# An antibody Fv against a PIN domain protein from Catellatospora

The target is a PIN domain-containing protein from Catellatospora, possibly one domain of a longer chain: MNIHVVLDSSALAAYARLDSLAVGELITVVAENGGTVGVPAPVFADTYRVVDGDERKRLTRLLTDDLYTLILPMLADDLLDVAELSLRLPLPLAHAVTQTRRHGASLATFEPGTVRADLDDYDVLSLN

The starting binder is an antibody Fv with heavy and light variable domains: VH: EVQLVESGGGLVQPGRSLRLSCAASGFTFRKYVIHWARQVPGKGLEWVSGIMWDGSLTEYADSVKGRFAMSRDNAKNSLYLEMNSLRTEDTALYYCAKRVPLDGRRLVLVFDVWGQGTTVTVSS VL: DIQMTQSPSSLSASVGDRVTITCRASQSISKGLSWYQQKPGKAPKLLINSANKLQSGVPPWFSGSGSGTDFTLTISSLQPEDFATYYCQQNYNVPGTFGQGTKVEIK

Predicted complex (target, then binder):
């Protein structure tokens, strides 16, 4: 198991927009620890849709430079878990929570309150 | 083997400027976010600023924002802190520092690589 | 920002004493707290992570406890090499903030 951290849309958007050092440092430090940062596919798509210009170029580099990051697919094995969570959570976040659980990872987020019912405090890395 | 070496500290009057340098060796400097921290007499350790690996983003503590400017030169493995409009409360031992992960189920980031520091004294 | 407040700011103790240092966070940080030791002229050294996990090579008379907002570093039997300044740092948010330090001096 080499996924140490999963990003939600808030974290990925901050990376793309250069709003915070936190996600960039996290990517490098996870790699130093022998792990990988996971980007859920719906989180990538959601973020791409709301950022622009050079921000999208920064996201696209994640697809081509996968030494430090991995896009996490939505698979049939996940669908019931994602569907159940999506009754209360936006679909990208529902998938991110499911992937966090599947990999035994931490969810990195600027919005830790949104997952309080779904992940233990131990499994949430607040980027605030 | 991993080293950070600070320089450029000294005694300056309030309102003046000073430039600190940090020389890095023993790791691939251009891949890392690097930080400045300071040890303030009576207040202890305080984060000052950090810079993205390519210099694209710098962040500052509220106490120094607008007065300090951080930069890096990846070709020279060097980090800089321009300190303008210095105040007596900026008197401190200044460190550059790098975070490392700790092993374990949950990722934890700590400052575990530090230089030896350079002293800045702001006094009349 | 999460403010970290240490108590006391300094203390005097003798070799063999039990020493207790506290750190309070302005909001819950769960177990996201580290303790550092710093000796004069040296960089800070990590002692304890995740509130209570001793780092490799740290003597067994150091311990940490707490969760939420209130945390304690305990030195159960102070040794001559333990006279130093101790800092807490929250690791709950990135980049994190430090307490102001506690100087432990020889009586």
């Amino acid at each position: 198991m080499n996924i140490h951290v999963v990003l939600d849309s808030s974290a990925l958007a901050a990376y793309a927009r250069l709003d915070s050092l936190a996600v960039g440092e996290l990517i490098t430090v996870v790699a130093e620890n022998g792990g990988t940062v996971g980007v859920p596919a719906p989180v990538f798509a959601d973020t791409y849709r709301v950022v622009d210009g050079d921000e999208r170029k920064r996201l696209t580099r994640l697809l081509t430079d996968d030494l430090y990051t991995l896009i996490l697919p939505m698979l049939a094995d996940d669908l019931l878990d994602v569907a159940e969570l999506s009754l209360r959570l936006p679909l990208p976040l529902a998938h991110a929570v499911t992937q966090t659980r599947r990999h035994g990872a931490s969810l990195a987020t600027f919005e830790p309150g949104t997952v309080r019912a779904d992940l233990d405090d131990y499994d949430v890395l607040s980027l605030n | 083997e991993v080293q950070l070496v600070e320089s450029g500290g000294g005694l300056v009057q309030p309102g003046r400027s000073l430039r600190l340098s940090c020389a890095a060796s023993g790791f691939t400097f251009r891949k890392y976010v690097i930080h400045w921290a300071r040890q303030v007499p009576g207040k202890g350790l305080e984060w000052v600023s950090g810079i993205m690996w390519d210099g694209s983003l710098t962040e500052y503590a509220d106490s120094v924002k607008g007065r300090f400017a951080m930069s890096r030169d990846n070709a020279k493995n060097s980090l800089y802190l321009e300190m303008n409009s210095l105040r007596t409360e900026d008197t401190a031992l200044y460190y550059c520092a790098k975070r490392v992960p700790l092993d374990g189920r949950r990722l934890v980031l700590v400052f575990d690589v530090w230089g030896q520091g350079t002293t800045v004294t702001v006094s009349s | 920002d999460i403010q970290m407040t240490q108590s006391p700011s300094s203390l005097s103790a003798s070799v063999g004493d039990r020493v207790t240092i506290t750190c309070r966070a302005s909001q819950s940080i769960s177990k996201g707290l580290s303790w550092y030791q710093q000796k004069p002229g040296k960089a800070p050294k990590l002692l304890i992570n995740s509130a209570n996990k001793l780092q490799s090579g740290v003597p067994p008379w150091f311990s940490g406890s707490g969760s939420g907002t209130d945390f304690t570093l305990t030195i159960s039997s102070l040794q001559p090499e333990d006279f130093a300044t101790y800092y807490c740092q929250q690791n709950y948010n990135v980049p994190g903030t430090f307490g102001q330090g506690t100087k432990v001096e020889i009586k």

The site centres on a target helix running from Leu21 to Asn33. Heavy His35 and Arg99 meet its Glu25, heavy Lys98 pairs with its Glu32, and heavy CDR-H2 covers its Leu21. Alongside lie the target's N-terminal strand and its C-terminal stretch, including Asp121, Tyr122 and Ser126, where CDR-H3 and the light chain approach.

All structures and outcomes here are model predictions, and experiments might disagree with them. Residues are numbered sequentially along each chain, without an antibody numbering scheme. Each mutant is made from and compared with the best design so far, called the incumbent.

## 1. Heavy Y32F

Heavy Y32F is computed to be favorable. In CDR-H1, Tyr32 lies against target Thr28 and Glu32. Phenylalanine keeps the Glu32 contact, while heavy Trp53 takes up the packing on Thr28. The tyrosine hydroxyl has no hydrogen bond to the target, so removing it may spare the cost of burying an unpartnered polar group. This mutant becomes the incumbent.

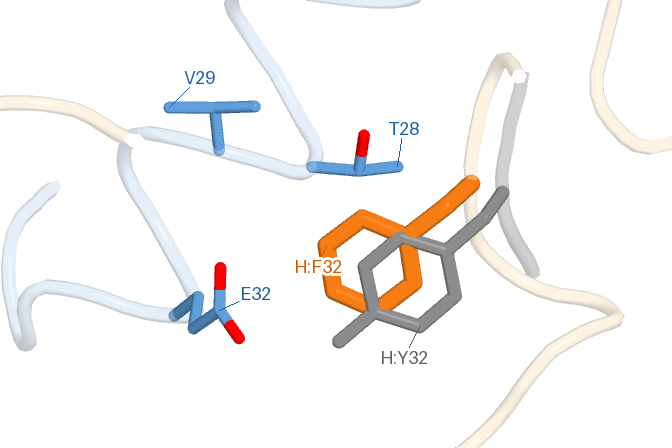
Heavy Y32F beside target Thr28, Val29 and Glu32, with the old side chain gray, the new one orange and target residues blue. The close-ups each come from a single predicted structure, whose polar contacts are dashed; the text follows the consensus of the predictions, so the two can differ.

## 2. Heavy K31R/W53D

With heavy K31R/W53D, computed binding stays about level. Arg31 in CDR-H1 keeps the backbone hydrogen bond to target Thr28, which needs no particular side chain, and adds packing on target Tyr68. In CDR-H2, Asp53 gives up the tryptophan's contacts with target Gly24 and Thr28. Either the effects offset each other or both are small. Neither mutation is kept.

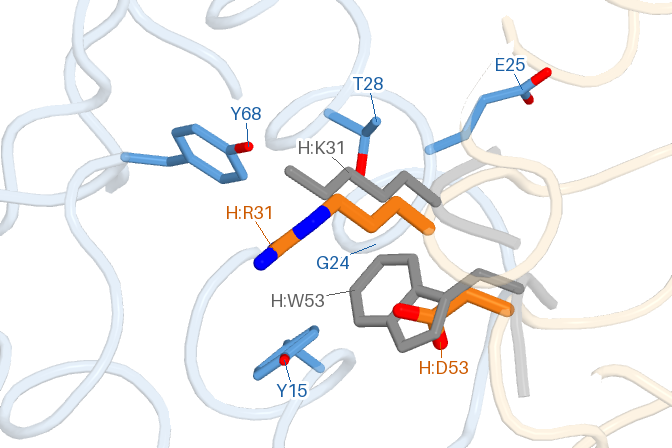
Heavy K31R/W53D with target Tyr15, Gly24, Glu25, Thr28 and Tyr68.

## 3. Heavy M52L

Heavy M52L leaves the modelled interaction essentially unchanged. Met52 in CDR-H2 touches target Leu21 and Gly24, whereas the shorter, branched leucine touches only Leu21. Both offer a nonpolar surface to that leucine, and the reach to Gly24 appears dispensable. The incumbent stands.

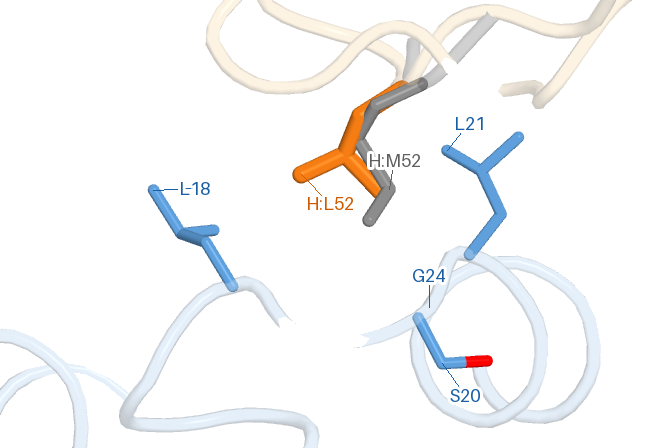
Heavy M52L with target Leu18, Ser20, Leu21 and Gly24.

## 4. Heavy M52L/P101L

The modelled interaction gets stronger with heavy M52L/P101L. Since M52L alone is neutral, the gain most likely comes from position 101 in CDR-H3. Proline there contacts target Val29 and Asn33; leucine keeps both and extends to Val30, covering more of the helix's nonpolar face.

The rest of the loop also adjusts. Heavy Arg105 settles against target Tyr122, heavy Arg106 forms a salt bridge with target Asp121, and heavy Leu107 meets target His4. Release from proline's backbone constraint may therefore help too. Both mutations are carried forward.

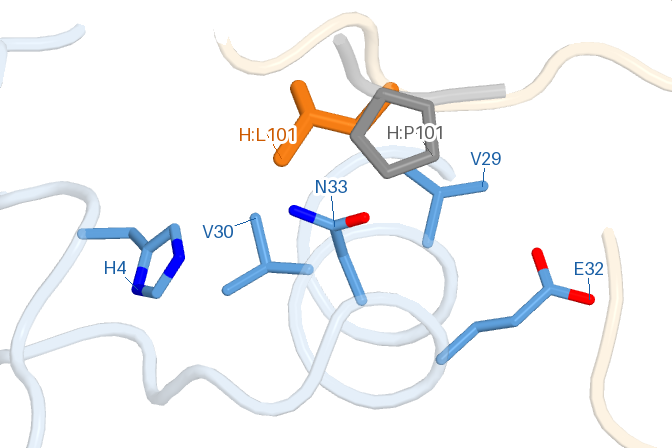
Heavy P101L with target His4, Val29, Val30, Glu32 and Asn33.

## 5. Heavy L101P/light Y92V

Computed binding goes down sharply for heavy L101P/light Y92V. The restored proline contacts target Val29, Glu32 and Asn33 but misses Val30. Heavy Arg106 loses its salt bridge to target Asp121 and its hydrogen bond to the backbone of target Val124. At light position 92 in CDR-L3, tyrosine and valine both only graze the target.

The result agrees with a preference for leucine at heavy 101, although the light mutation may share in the loss. The incumbent is retained.

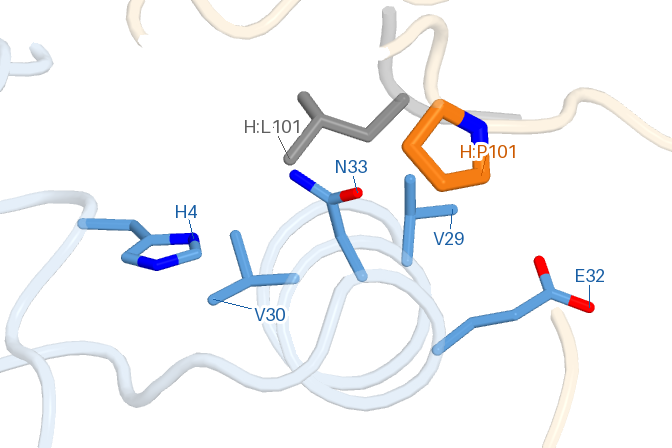
Heavy L101P with target His4, Val29, Val30, Glu32 and Asn33.

## 6. Heavy L101N/R105H

Heavy L101N/R105H is computed to be strongly unfavorable. Asn101 makes a backbone hydrogen bond to target Asn33 but leaves target Val29 and Val30, whose hydrocarbon side chains offer an amide no partner. Farther along CDR-H3, His105 abandons the arginine's contact with target Tyr122 and merely brushes target Asn2 and His4. The salt bridge from heavy Arg106 also disappears.

New hydrogen bonds apparently do not repay the lost packing and charge pairing, but the two mutations cannot be judged separately. Both are discarded.

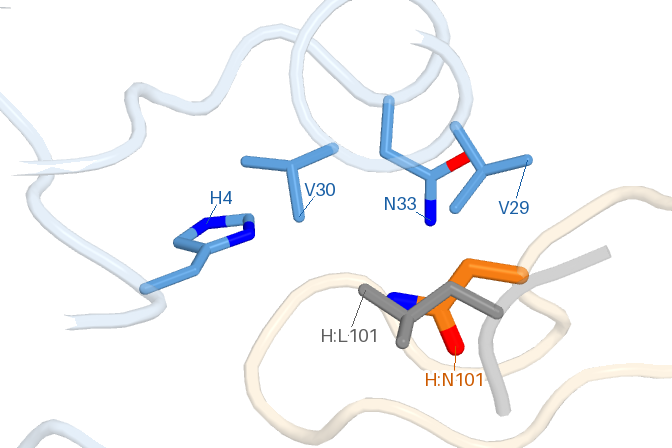
Heavy L101N with target His4, Val29, Val30 and Asn33.

## 7. Heavy G104V

Heavy G104V makes the modelled interaction much weaker. This CDR-H3 glycine has no steady target contact, while valine packs against target His4 and Asn33. Elsewhere, however, heavy Arg105 leaves target Tyr122, heavy Phe32 leaves target Val29, and heavy Lys31 loses its backbone hydrogen bond to target Thr28.

Glycine permits backbone angles and close approaches that a β-branched residue resists, so valine probably disturbs the loop and the seating of the Fv. A mutation can gain contacts locally and still harm the whole. Gly104 stays.

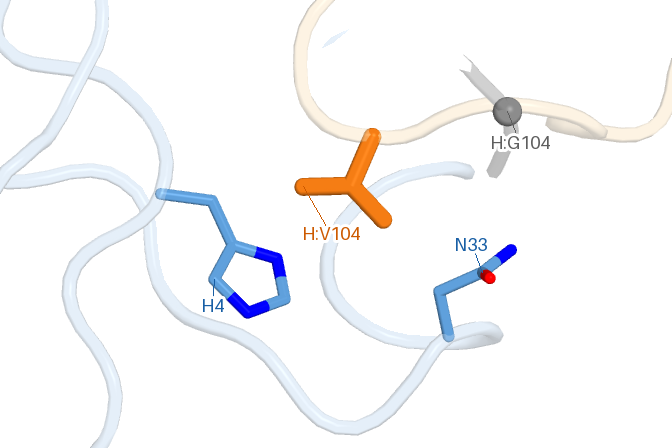
Heavy G104V near target His4 and Asn33, with the old binder laid onto the new pose.

## 8. Heavy R106K

Computed binding holds steady with heavy R106K. The CDR-H3 arginine forms a salt bridge to target Asp121 and a hydrogen bond to the backbone of target Val124. Lysine makes neither and rests on target Tyr122, as light Lys31 now does too. A long cationic side chain seems to have more than one acceptable arrangement here. The incumbent keeps its arginine.

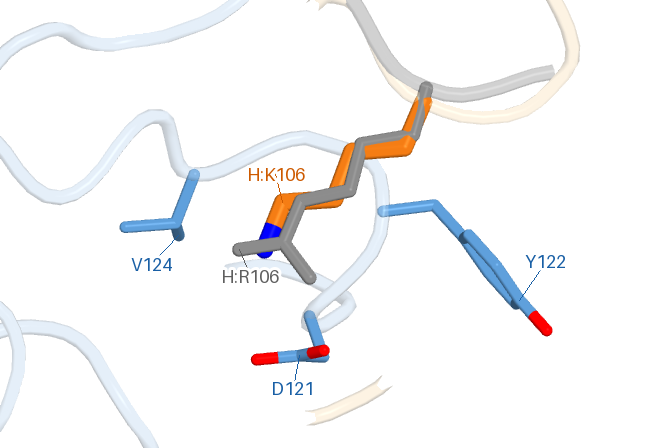
Heavy R106K with target Asp121, Tyr122 and Val124.

## 9. Heavy L109Y/light S30K

Heavy L109Y/light S30K is computed to be unfavorable. Leu109 in CDR-H3 fits against target Glu25, Leu26 and Val29, but tyrosine holds no steady contact there. In CDR-L1, Lys30 replaces the serine's hydrogen bond to target Asp121 with a salt bridge and packing. Heavy Leu101 and Leu107 also lose contacts, with target Asn33 and His4 respectively.

A plausible reading is that the aromatic ring fits the helix poorly and the new charge pair cannot compensate, though neither mutation is tested alone. Neither is kept.

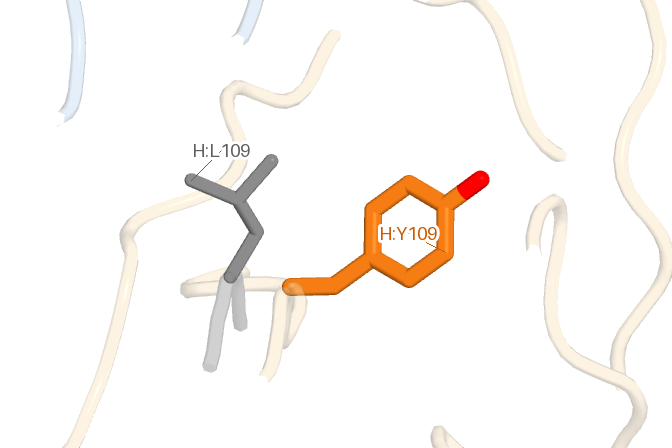
Heavy L109Y, with the old binder laid onto the new pose and no target residue close enough to be drawn.

## 10. Heavy V108T/light P95Q

Computed binding goes up with heavy V108T/light P95Q. Neither valine nor threonine at heavy 108 in CDR-H3 contacts the target steadily. In CDR-L3, Gln95 supplies an amide that hydrogen-bonds to the target's terminal Asn128, where proline had no lasting contact. Nearby, light Tyr92 gains a hydrogen bond to target Asp121 and light Asn93 packs on target Ser126.

CDR-L3 thus appears better seated against the target's tail, but an indirect contribution from Thr108 remains possible. Both mutations enter the incumbent.

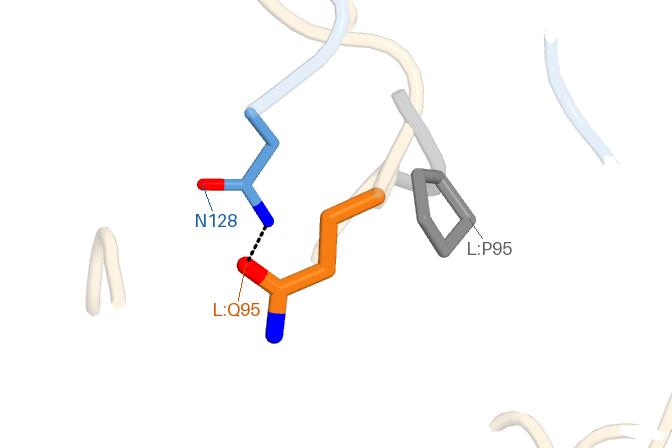
Light P95Q with target Asn128.

## 11. Heavy L52F/light Y92K

Heavy L52F/light Y92K is computed to be neutral. Phe52 spreads beyond target Leu21 to Tyr15, Leu18 and Gly24. Light Lys92, meanwhile, forfeits the tyrosine's hydrogen bonds to target Arg116 and Asp121 and only skims target Ser126. Broader nonpolar packing may be balancing lost polar contacts. The incumbent is unchanged.

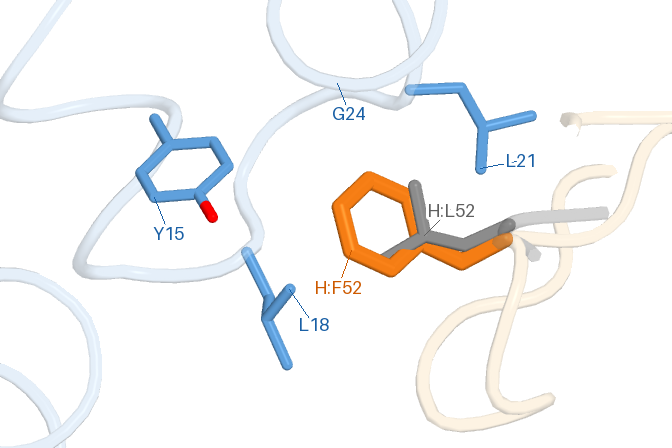
Heavy L52F with target Tyr15, Leu18, Leu21 and Gly24.

## 12. Heavy W53G/D103I

The modelled interaction is about as strong with heavy W53G/D103I as without. Glycine removes the ring that covers target Tyr15, Gly24 and Thr28. In CDR-H3, Ile103 packs on target His4 and Asn33, which the aspartate only skirts. The isoleucine might offset the loss, but this is also another case in which removing Trp53 brings no net penalty. The mutant is set aside.

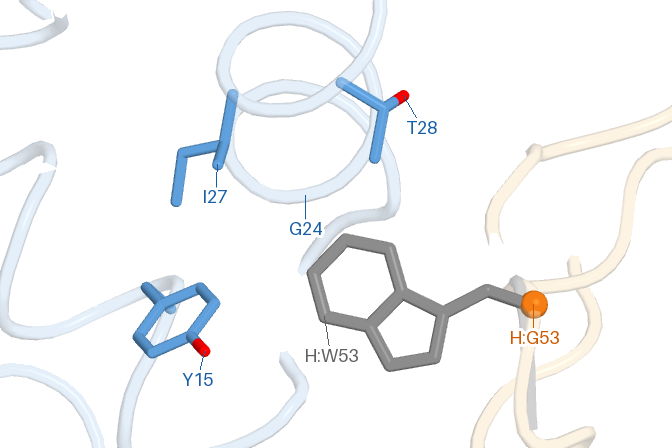
Heavy W53G with target Tyr15, Gly24, Ile27 and Thr28.

## 13. Heavy D112G/light K31D

Heavy D112G/light K31D is computed to be favorable. Heavy position 112, at the base of CDR-H3, has no steady target contact before or after. In CDR-L1, Lys31 likewise has none, but Asp31 both packs against target Tyr122 and hydrogen-bonds to it.

A carboxylate is a good acceptor for a tyrosine hydroxyl, making this the visible explanation. Gly112 could also act through loop shape, so the credit stays with the pair. Both are carried forward.

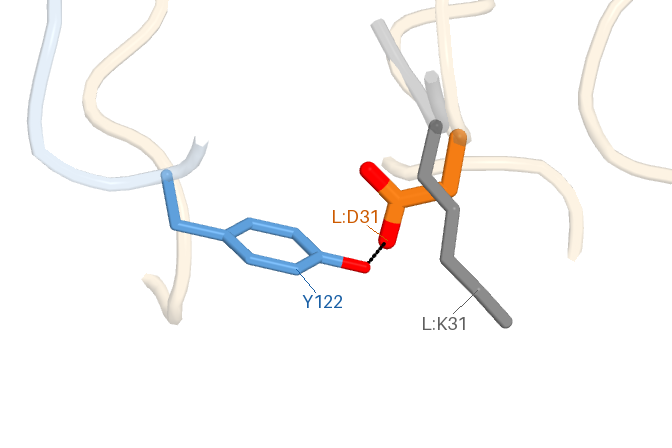
Light K31D with target Tyr122.

## 14. Heavy L107Q/light Y92R

Computed binding shows no clear change for heavy L107Q/light Y92R. In CDR-H3, Gln107 trades the leucine's packing on target His4 for hydrogen bonds to that residue's backbone and to target Ser106. Light Arg92 swaps the tyrosine's hydrogen bonds to target Arg116 and Asp121 for a salt bridge to Asp121.

Heavy Leu101 and Leu109 lose some of their packing on the helix, which the new polar contacts may just offset. The incumbent remains.

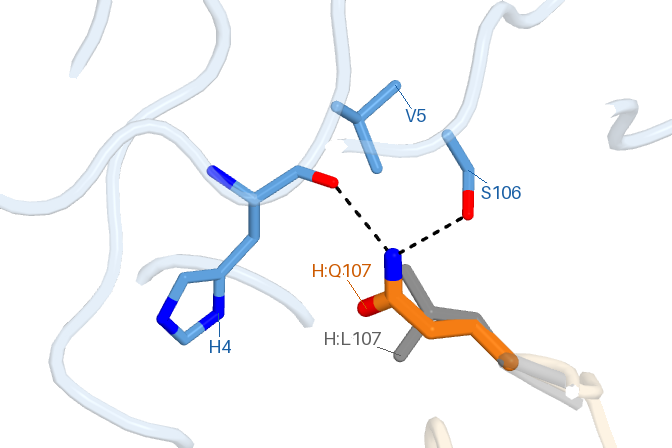
Heavy L107Q with target His4, Val5 and Ser106.

## 15. Heavy W53G/L107I

Heavy W53G/L107I has no appreciable effect on the modelled interaction. Ile107 packs on target His4 just as leucine does, while Gly53 again vacates target Tyr15, Gly24 and Thr28. With no evident compensation at position 107, Trp53 seems to contribute less than its broad contact suggests. Neither mutation is adopted.

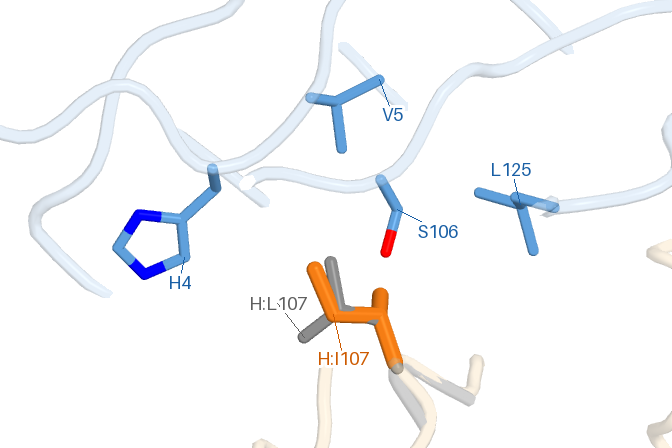
Heavy L107I with target His4, Val5, Ser106 and Leu125.

## What the target asks of a binder

The best design is mutant 13, carrying heavy Y32F/M52L/P101L/V108T/D112G and light K31D/P95Q. Its computed binding is far stronger than that of the starting Fv, and its interface is predicted with confidence.

Final sequence: VH: EVQLVESGGGLVQPGRSLRLSCAASGFTFRKFVIHWARQVPGKGLEWVSGILWDGSLTEYADSVKGRFAMSRDNAKNSLYLEMNSLRTEDTALYYCAKRVLLDGRRLTLVFGVWGQGTTVTVSS VL: DIQMTQSPSSLSASVGDRVTITCRASQSISDGLSWYQQKPGKAPKLLINSANKLQSGVPPWFSGSGSGTDFTLTISSLQPEDFATYYCQQNYNVQGTFGQGTKVEIK

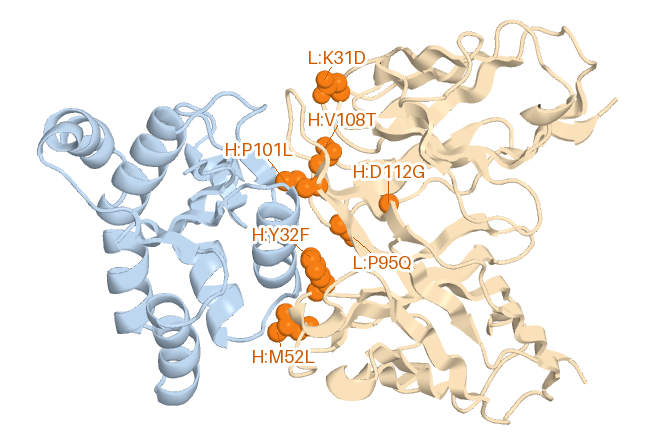
The final complex, with the target pale blue, the binder pale orange and the side chains that differ from the start as orange spheres.

The predictions favor nonpolar cover along the target helix: phenylalanine at heavy 32, leucine at heavy 101 over target Val29 and Val30, and leucine at heavy 109 against target Leu26 and Val29. Heavy 52 accepts methionine or leucine against target Leu21, and perhaps phenylalanine. Heavy His35, Arg99 and Lys98 partner the helix's Glu25 and Glu32 in both the starting and final models, though their importance is untested.

At the target's C-terminal stretch, the models favor polar partners. Heavy Arg105 and Arg106 face target Asp120, Asp121 and Asp123, with lysine tolerated at 106. Light Asp31 meets target Tyr122, and light Tyr92 bonds to target Arg116 and Asp121. Light Gln95 arrives in a favorable pair, although its bond to target Asn128 does not persist in the final model. Heavy 53 and 107 appear permissive.

The clearest thing to avoid is replacing heavy Gly104 with a branched residue such as valine. Proline or asparagine at heavy 101 and tyrosine at heavy 109 also appear in disfavored mutants. Overall, the predictions favor a CDR-H3 that keeps its glycine, lays leucines on the helix and presents positive charge to the acidic tail.